# An antibody Fv against a Kribbella Knr4/Smi1-like domain-containing protein

Target sequence: MERSVEESWNLITGWLEQHLPAAHQALEPPASPAAVEAVREAVGRPLPPDLLAWLNLSDGIKQATVFGNLLPPFYSPLACEHMLSRYRMMRHVYADMPAEDADKPAGSYSFVWLDSFVPLAASGTDVDLFVDLRDGDLHGCIDELDATEGSSGPLWPSTAVMLSQVADAFVLGKPIEQVYRSGDTDEYLPCVEDGRLSWQPPADRCL

Starting Fv: VH: DVQLQESGPSLVKPSQTLSLTCSVTGDFISMFSLSWIRKFPGNRLEYMGYVKRRGDPHYNPSLKSRISITRDTSKNQYYLDLNSVTTEDTATYYCANPGNGYWGQGTLVTVSA VL: DIVLTQSPATLSVTPGNSVSLSCRASQSVDFFLHWYQQKSHESPRLLIKFAEYLQSGIPSRFSGSGSGTDFTLSINSVETEDFGMYFCQQRFGELLTFGGGTKLEIK

Predicted structure:
Amino acid sequence: MERSVEESWNLITGWLEQHLPAAHQALEPPASPAAVEAVREAVGRPLPPDLLAWLNLSDGIKQATVFGNLLPPFYSPLACEHMLSRYRMMRHVYADMPAEDADKPAGSYSFVWLDSFVPLAASGTDVDLFVDLRDGDLHGCIDELDATEGSSGPLWPSTAVMLSQVADAFVLGKPIEQVYRSGDTDEYLPCVEDGRLSWQPPADRCL
Amino acid sequence: DVQLQESGPSLVKPSQTLSLTCSVTGDFISMFSLSWIRKFPGNRLEYMGYVKRRGDPHYNPSLKSRISITRDTSKNQYYLDLNSVTTEDTATYYCANPGNGYWGQGTLVTVSA
Amino acid sequence: DIVLTQSPATLSVTPGNSVSLSCRASQSVDFFLHWYQQKSHESPRLLIKFAEYLQSGIPSRFSGSGSGTDFTLSINSVETEDFGMYFCQQRFGELLTFGGGTKLEIK
């Protein structure tokens, strides 16, 4: 059963209100239409409807020190303001590198932050999540880019699937399984430590 | 936040193996790469190698013949072994994710007869 | 290996004055250059990523510039807490390397 972004978000926020009230209070209001348009204009491509639906519910997380990491294993969603500044930074940093994979289908490997990659979440590390807007069956998939290794996913086929899995992990205790391009796998469950949200392998003791 | 802490001997004799442990606590940092870096007397830093969440470690070629970096994910610990040490290996040893600003406090290891 | 050469090795400054620290790479590292501060008996602290992006919690008196082979860390109106070692580090090549450091000390 496919869940809409709104349905998944309602489950997520309900769980946060019950189990992590400080994180719930730190949720941002919907992104303004102007903020969303600034991101779309910089990227120069239509944003996927499910990403837009999510931004219309909440404009990322600006208080990560209070909230923790909404997305496994260590990602905090970016507000539009920070999506834009991150996009500009990444395009600048990679400006002189060959974009050999720009014409490959969404979900394909890339070492370079392509102009089709919309920043989605930051980790405080050299790895960021992005939405891949290249053409193909996986248009709009979620992947991660490591500054020294390139992309390793795709991790989720869409924003809607990603949020549905987060909701299932919260409400049903169902681990999120990640399968990388290498064939390696990881599993994660949410964890509450010192009032903040984190993600751990299922074998770890975390309530 | 993530915290990194080195532990191990502060004195090692020449020709022995230097063995250090890095313990990781806090957020889910054990799911990304961990590097070993050392600072010599005179403040020169040397990148020794790293290991990612998965896959084989990567070593500085100058150390490849005597270095081993391993991990135990169940304990959130990373290990450095440096074989056949000499007095030139005297340094402060750090475990770190340097590109992201996470560093242990460092441990001084002196190699002396 | 990509060699990073920092100059000067030591820089003496009176608090309130401004300084610039240089890092030169033996080959282009594009923008993949970071700056660190290390005070006595402390771990290195990341100041700037990708040549010019100031990290959260770092005072705005710090700034970085440059690309390719020539990079500069600038400190506007040095404060007493700024004294210590400064290192550049590249993440462009297969092996990460550090510069030799610049010691910033009170004049």

The site spanned a helix bearing Met89, His92, Val93 and Tyr94, the following loop through Asp96 and Met97, loops holding Phe74 and Asp126, and acid-rich strands including Glu144, Asp146 and Asp186. The light chain faced the helix, the heavy chain faced the strands, and both met at Asp126.

Binder residues are marked HC (heavy chain) or LC (light chain) and numbered sequentially along each chain; unmarked residues belong to the target. All structures were modeled, so every binding effect described is a prediction, not a measurement.

## The His92 helix and the Asp126 loop

The first step, LC Glu52 to Asp, produced far looser predicted binding than the starting design. The CDR-L2 glutamate had hydrogen-bonded to His92. A shorter side chain may have fallen short of that partner, but the variant could not be placed reliably enough to tell. Glutamate stayed.

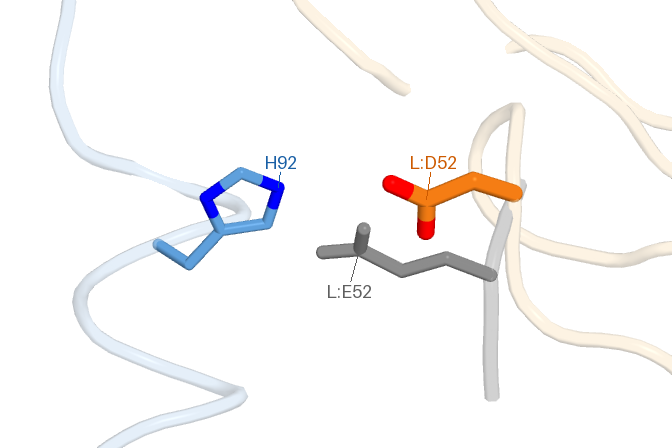
LC Glu52 to Asp near His92, with the old side chain in gray, the new one in orange and target residues in blue. Throughout, dashed lines are the polar contacts of just the one model drawn; the text follows the consensus of the predictions, so the two can differ.

When LC Phe31 to Arg was introduced, predicted binding improved greatly. The CDR-L1 phenylalanine had rested against His92 and Val93. Arginine kept that packing, hydrogen-bonded to His92, including its backbone, and formed a salt bridge with Asp96. Its long stem and charged tip probably suited this meeting of helix surface and acidic loop. This became the working design.

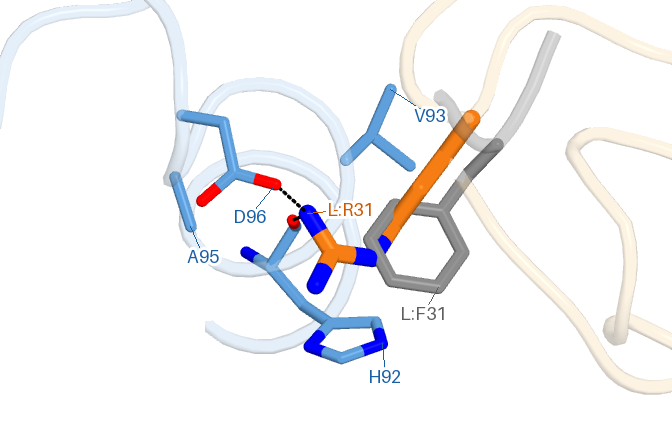
LC Phe31 to Arg with His92, Val93, Ala95 and Asp96.

Relative to the working design, HC Gly99 to Tyr was predicted to bind about the same. The CDR-H3 glycine had grazed Asp126, and the ring only brushed Asp126 and Thr148. The pose shifted and HC Phe28 reached Ser198, but glycine was retained.

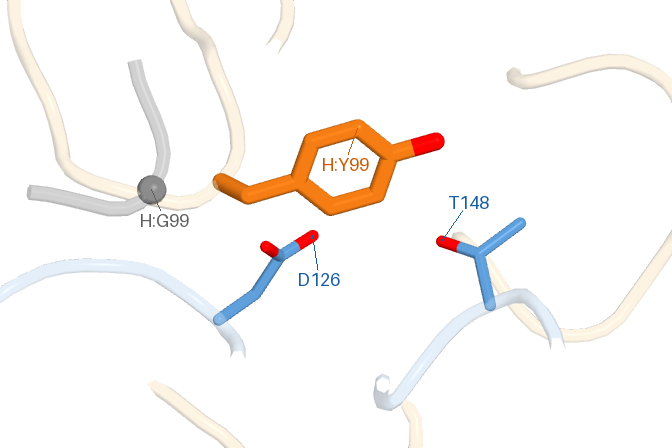
HC Gly99 to Tyr beside Asp126 and Thr148.

LC Arg31 to Ser was evaluated next, and the prediction was strongly unfavorable. Serine gave up the bonds to His92 and Asp96 and kept only a faint touch on Val93, presumably lacking both the reach and the charge. New packing by HC Phe32 on Phe74, Val127 and Asp146 did not compensate, and arginine stayed.

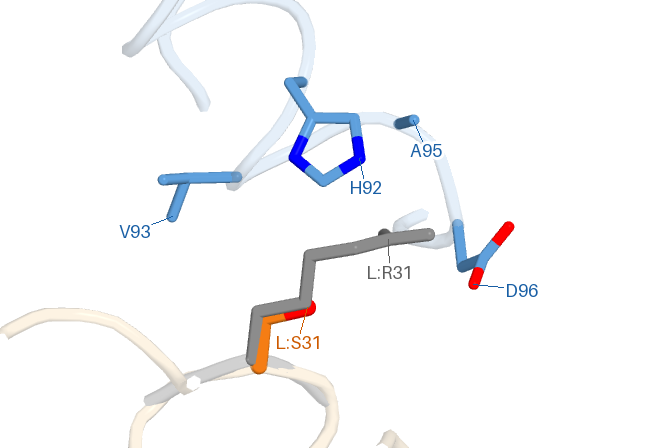
LC Arg31 to Ser with His92, Val93, Ala95 and Asp96.

## The heavy-chain loops and the acidic strands

With HC Asp27 to Glu, the model appeared to bind about as tightly. This CDR-H1 position exchanged a salt bridge with Arg196 for glancing contact with Asn69 and Phe74. Elsewhere HC Arg53 paired with Glu144 while HC Lys52 parted from Asp146, so gains and losses may have canceled. The substitution was not kept.

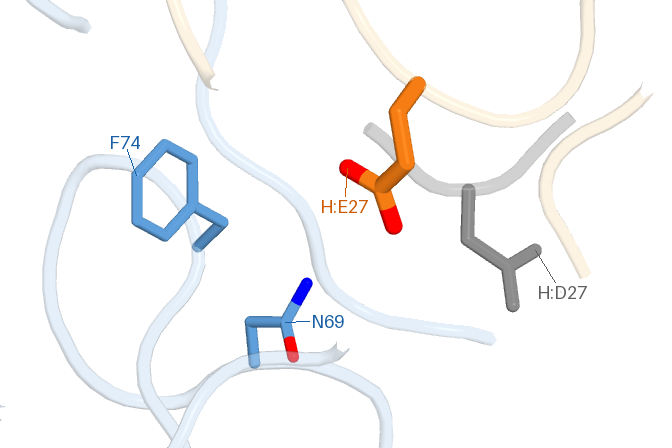
HC Asp27 to Glu near Asn69 and Phe74, with the old binder overlaid on the new pose.

HC Lys52 to Ser together with LC Leu96 to Tyr produced tighter predicted binding than the working design. In CDR-H2, serine surrendered the lysine's salt bridge with Asp146 and only skimmed Glu149. In CDR-L3, tyrosine settled against Thr148, where leucine had made no lasting target contact. HC Arg53 gained a salt bridge with Glu144, and LC Arg91 lost its own with Asp126. Neither substitution could be credited alone, and both were carried forward.

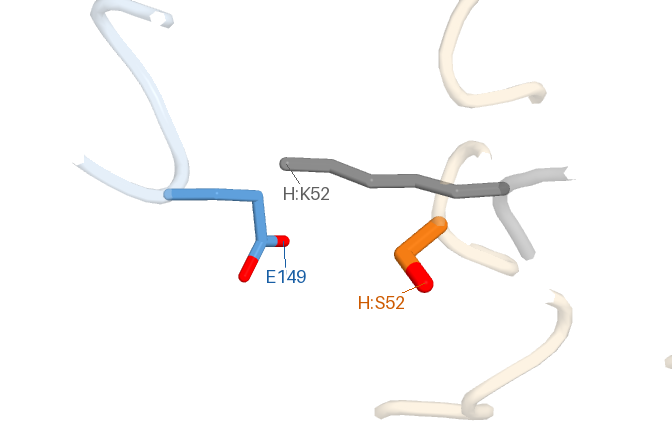
HC Lys52 to Ser near Glu149, with the old binder overlaid on the new pose.

When HC Arg54 to Ile was introduced, predicted binding weakened. The CDR-H2 arginine had formed salt bridges with Glu144 and Asp186, and both packed against and hydrogen-bonded to Tyr180. Isoleucine merely grazed Ser182 and Asp184, suggesting that a branched hydrocarbon suited this polar, aromatic patch poorly. HC Arg53 found a hydrogen bond to Ser152, but the variant was dropped.

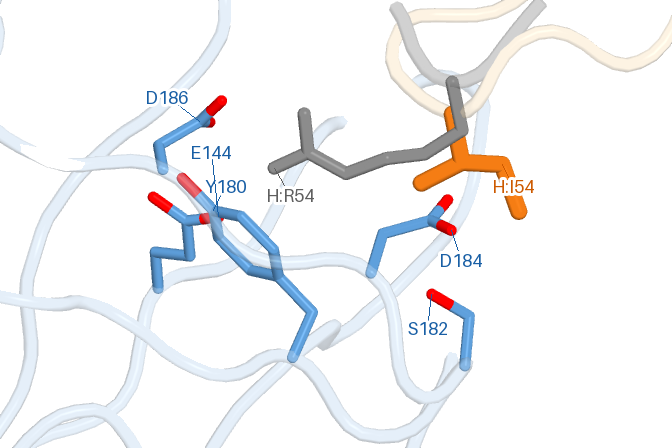
HC Arg54 to Ile with Glu144, Tyr180, Ser182, Asp184 and Asp186.

Relative to the working design, HC Met31 to His was expected to bind about equally well. The CDR-H1 methionine had no persistent partner, whereas histidine leaned on Phe74. That added contact brought no clear benefit, and methionine remained.

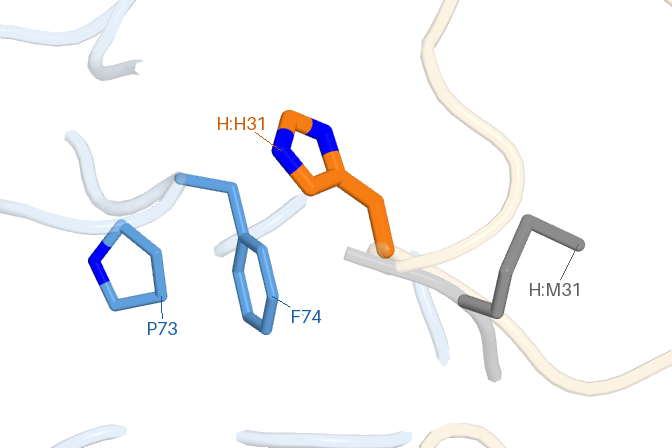
HC Met31 to His beside Pro73 and Phe74.

HC Phe32 to Leu and HC His58 to Asn were evaluated together, and the prediction was neutral. Leucine reached Thr125 from a CDR-H1 position that had lacked a stable contact, while asparagine in CDR-H2 lost the histidine's slight touch on Glu149. HC Met31 also met Pro73. Neither substitution was adopted.

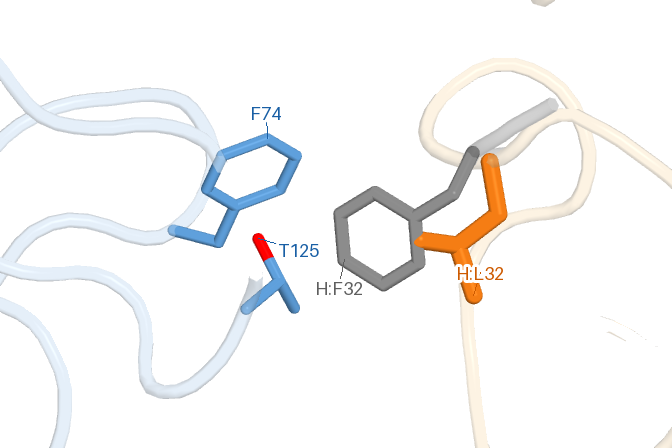
HC Phe32 to Leu with Phe74 and Thr125.

With HC Ser33 to Thr, modeled binding appeared just as tight. Serine had not engaged the target consistently, and the extra methyl group brought only marginal contact with Asp146. HC Phe28 came to rest on Phe74, but the working design stood.

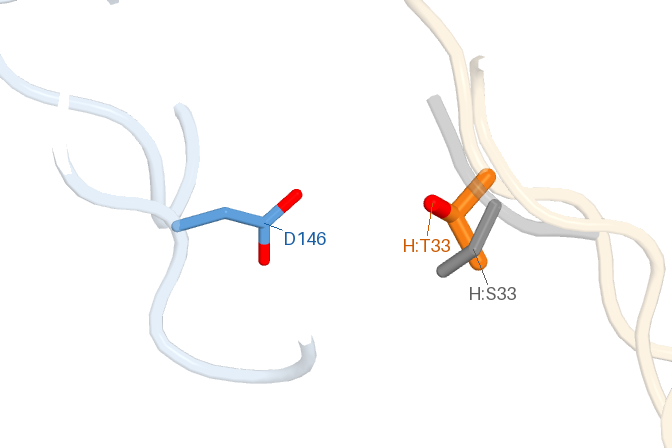
HC Ser33 to Thr near Asp146.

## From His92 across to Tyr180 and Phe74

LC Arg31 to Gln combined with LC Glu52 to Gln produced far looser predicted binding than the working design. LC Gln31 hydrogen-bonded to Asp96 but lost the salt bridge, the bond to the His92 backbone and the packing along the helix. LC Gln52 lay against His92 without the former hydrogen bond. LC Phe50 also left Met89, and LC Tyr96 left Thr148. Neutral amides seemed poor stand-ins for these charged residues, although the loss could not be divided between them. Both were discarded.

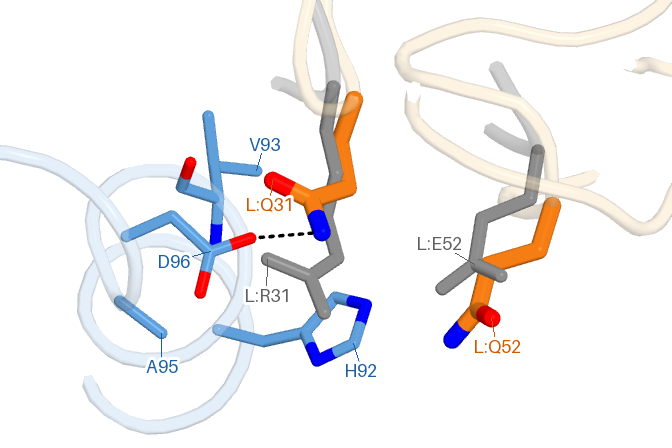
LC Arg31 to Gln and LC Glu52 to Gln with His92, Val93, Ala95 and Asp96.

When HC Arg54 to His was introduced, predicted binding stayed about the same. Histidine lost the salt bridges and the hydrogen bond but still packed against Tyr180, which isoleucine had not done. A flat, polar group against that ring may therefore have mattered more than charge. New contacts from HC Phe28 to Phe74 and Thr125, and from HC Met31 to Pro73, could also have compensated. Arginine was retained.

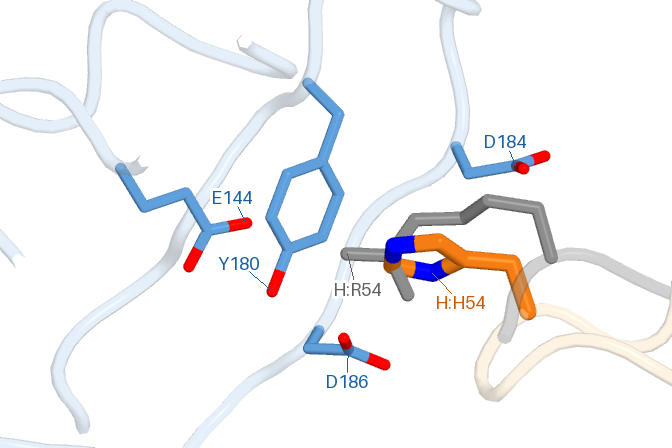
HC Arg54 to His with Glu144, Tyr180, Asp184 and Asp186.

Relative to the working design, HC Phe28 to Tyr with HC Ile29 to Tyr was predicted to bind similarly. In CDR-H1, position 28 lost its faint contacts with Glu193 and Gln200, while the previously unengaged position 29 reached Phe74. HC Arg54 lost its salt bridge with Asp186. The pair was not carried forward.

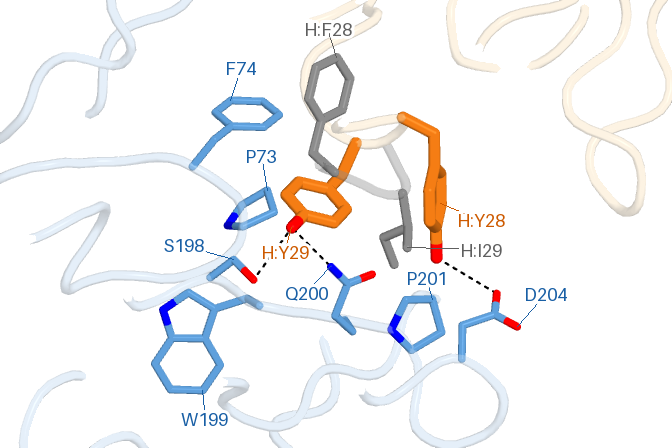
HC Phe28 to Tyr and HC Ile29 to Tyr near Pro73, Phe74 and Ser198 through Pro201, with the old binder overlaid on the new pose.

## Met97 and the surrounding loops

LC Asp30 to Ala was evaluated alone, and the prediction was favorable. The CDR-L1 aspartate had hovered near Asp96 and Met97, whereas alanine fitted against Met97. LC Phe92 also closed onto Met97, and LC Phe32 reached Phe111. Removing a negative charge beside Asp96 plausibly let these nonpolar surfaces come together. This became the working design.

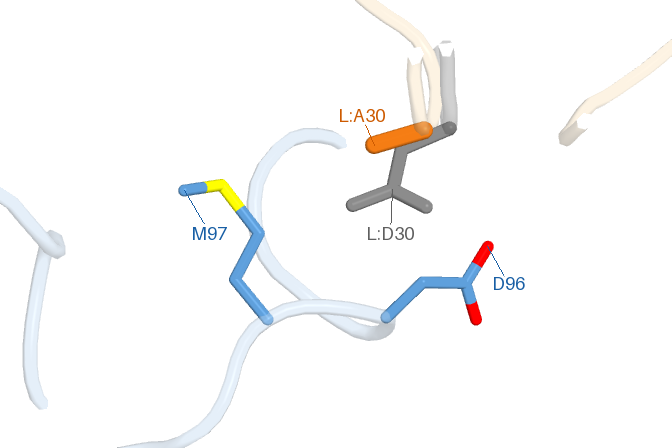
LC Asp30 to Ala beside Asp96 and Met97.

With HC Met31 to His and LC Phe92 to Tyr, the model appeared to bind about as tightly. Histidine again leaned on Phe74, replacing light touches on Phe74, Tyr180, Asp186 and Tyr188. The CDR-L3 tyrosine covered Met97 as phenylalanine had, so its hydroxyl seemed to add little. HC Phe28 gained Gln200, while HC Asp27 lost its salt bridge with Arg196. Neither substitution was kept.

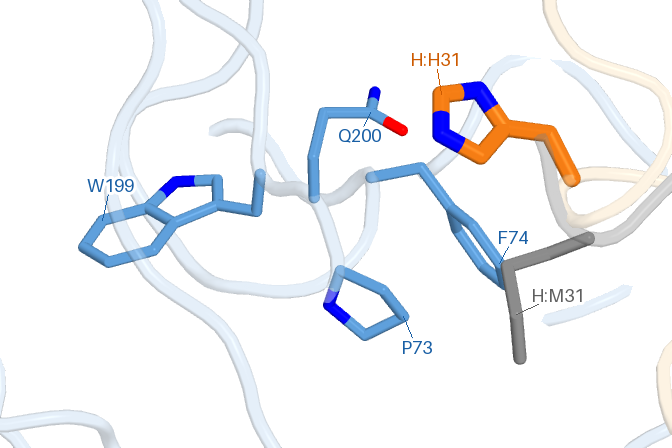
HC Met31 to His near Pro73, Phe74, Trp199 and Gln200, with the old binder overlaid on the new pose.

HC Gly99 to Ile produced predicted binding roughly equivalent to that of the working design. Isoleucine pressed against Asp126 where glycine had only grazed it, but a hydrocarbon probably had little to offer an acidic residue. Glycine remained.

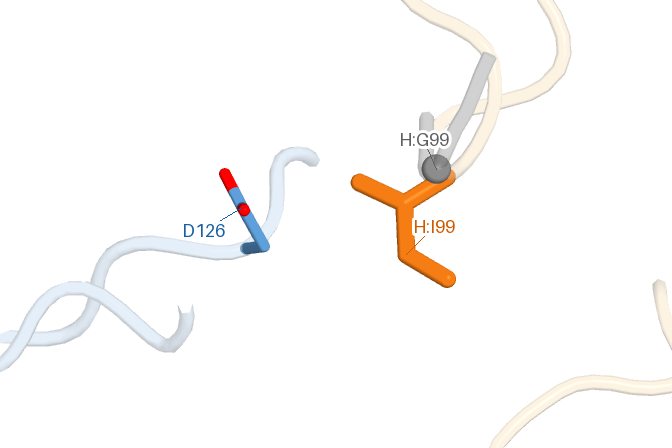
HC Gly99 to Ile beside Asp126.

## The whole interface

The best design carried LC Phe31 to Arg, HC Lys52 to Ser, LC Leu96 to Tyr and LC Asp30 to Ala. It was predicted to bind far better than the start, with a confidently modeled interface.

Final Fv: VH: DVQLQESGPSLVKPSQTLSLTCSVTGDFISMFSLSWIRKFPGNRLEYMGYVSRRGDPHYNPSLKSRISITRDTSKNQYYLDLNSVTTEDTATYYCANPGNGYWGQGTLVTVSA VL: DIVLTQSPATLSVTPGNSVSLSCRASQSVARFLHWYQQKSHESPRLLIKFAEYLQSGIPSRFSGSGSGTDFTLSINSVETEDFGMYFCQQRFGELYTFGGGTKLEIK

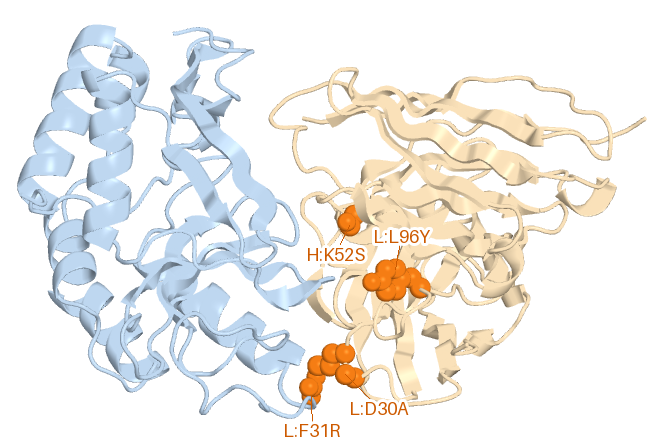
The final complex, with the target in pale blue, the binder in pale orange and side chains that differ from the start as orange spheres.

The predictions favored, above all, a long cationic side chain at LC 31, with arginine lying along His92 and Val93 and ending at Asp96. They also favored glutamate at LC 52 to hydrogen-bond with His92, and a small nonpolar residue at LC 30 against Met97. Around these, LC Phe32, LC Phe50, LC Tyr53 and LC Phe92 supplied aromatic cover for the helix and Met97, while LC Lys49 and HC Asn100 held Asp126, though most of these were never varied.

On the acidic strands, the preferred arrangement had HC Arg53 paired with Glu144 and Asp146, and arginine or histidine at HC 54 against Tyr180. HC Ser52 and LC Tyr96, the latter resting on Thr148, were supported only as a pair.

The predictions argued against serine at LC 31, aspartate at LC 52, glutamine at both together, an acid at LC 30 and isoleucine at HC 54. Added bulk at HC 99 and the CDR-H1 substitutions near Phe74 were tolerated but brought no predicted gain.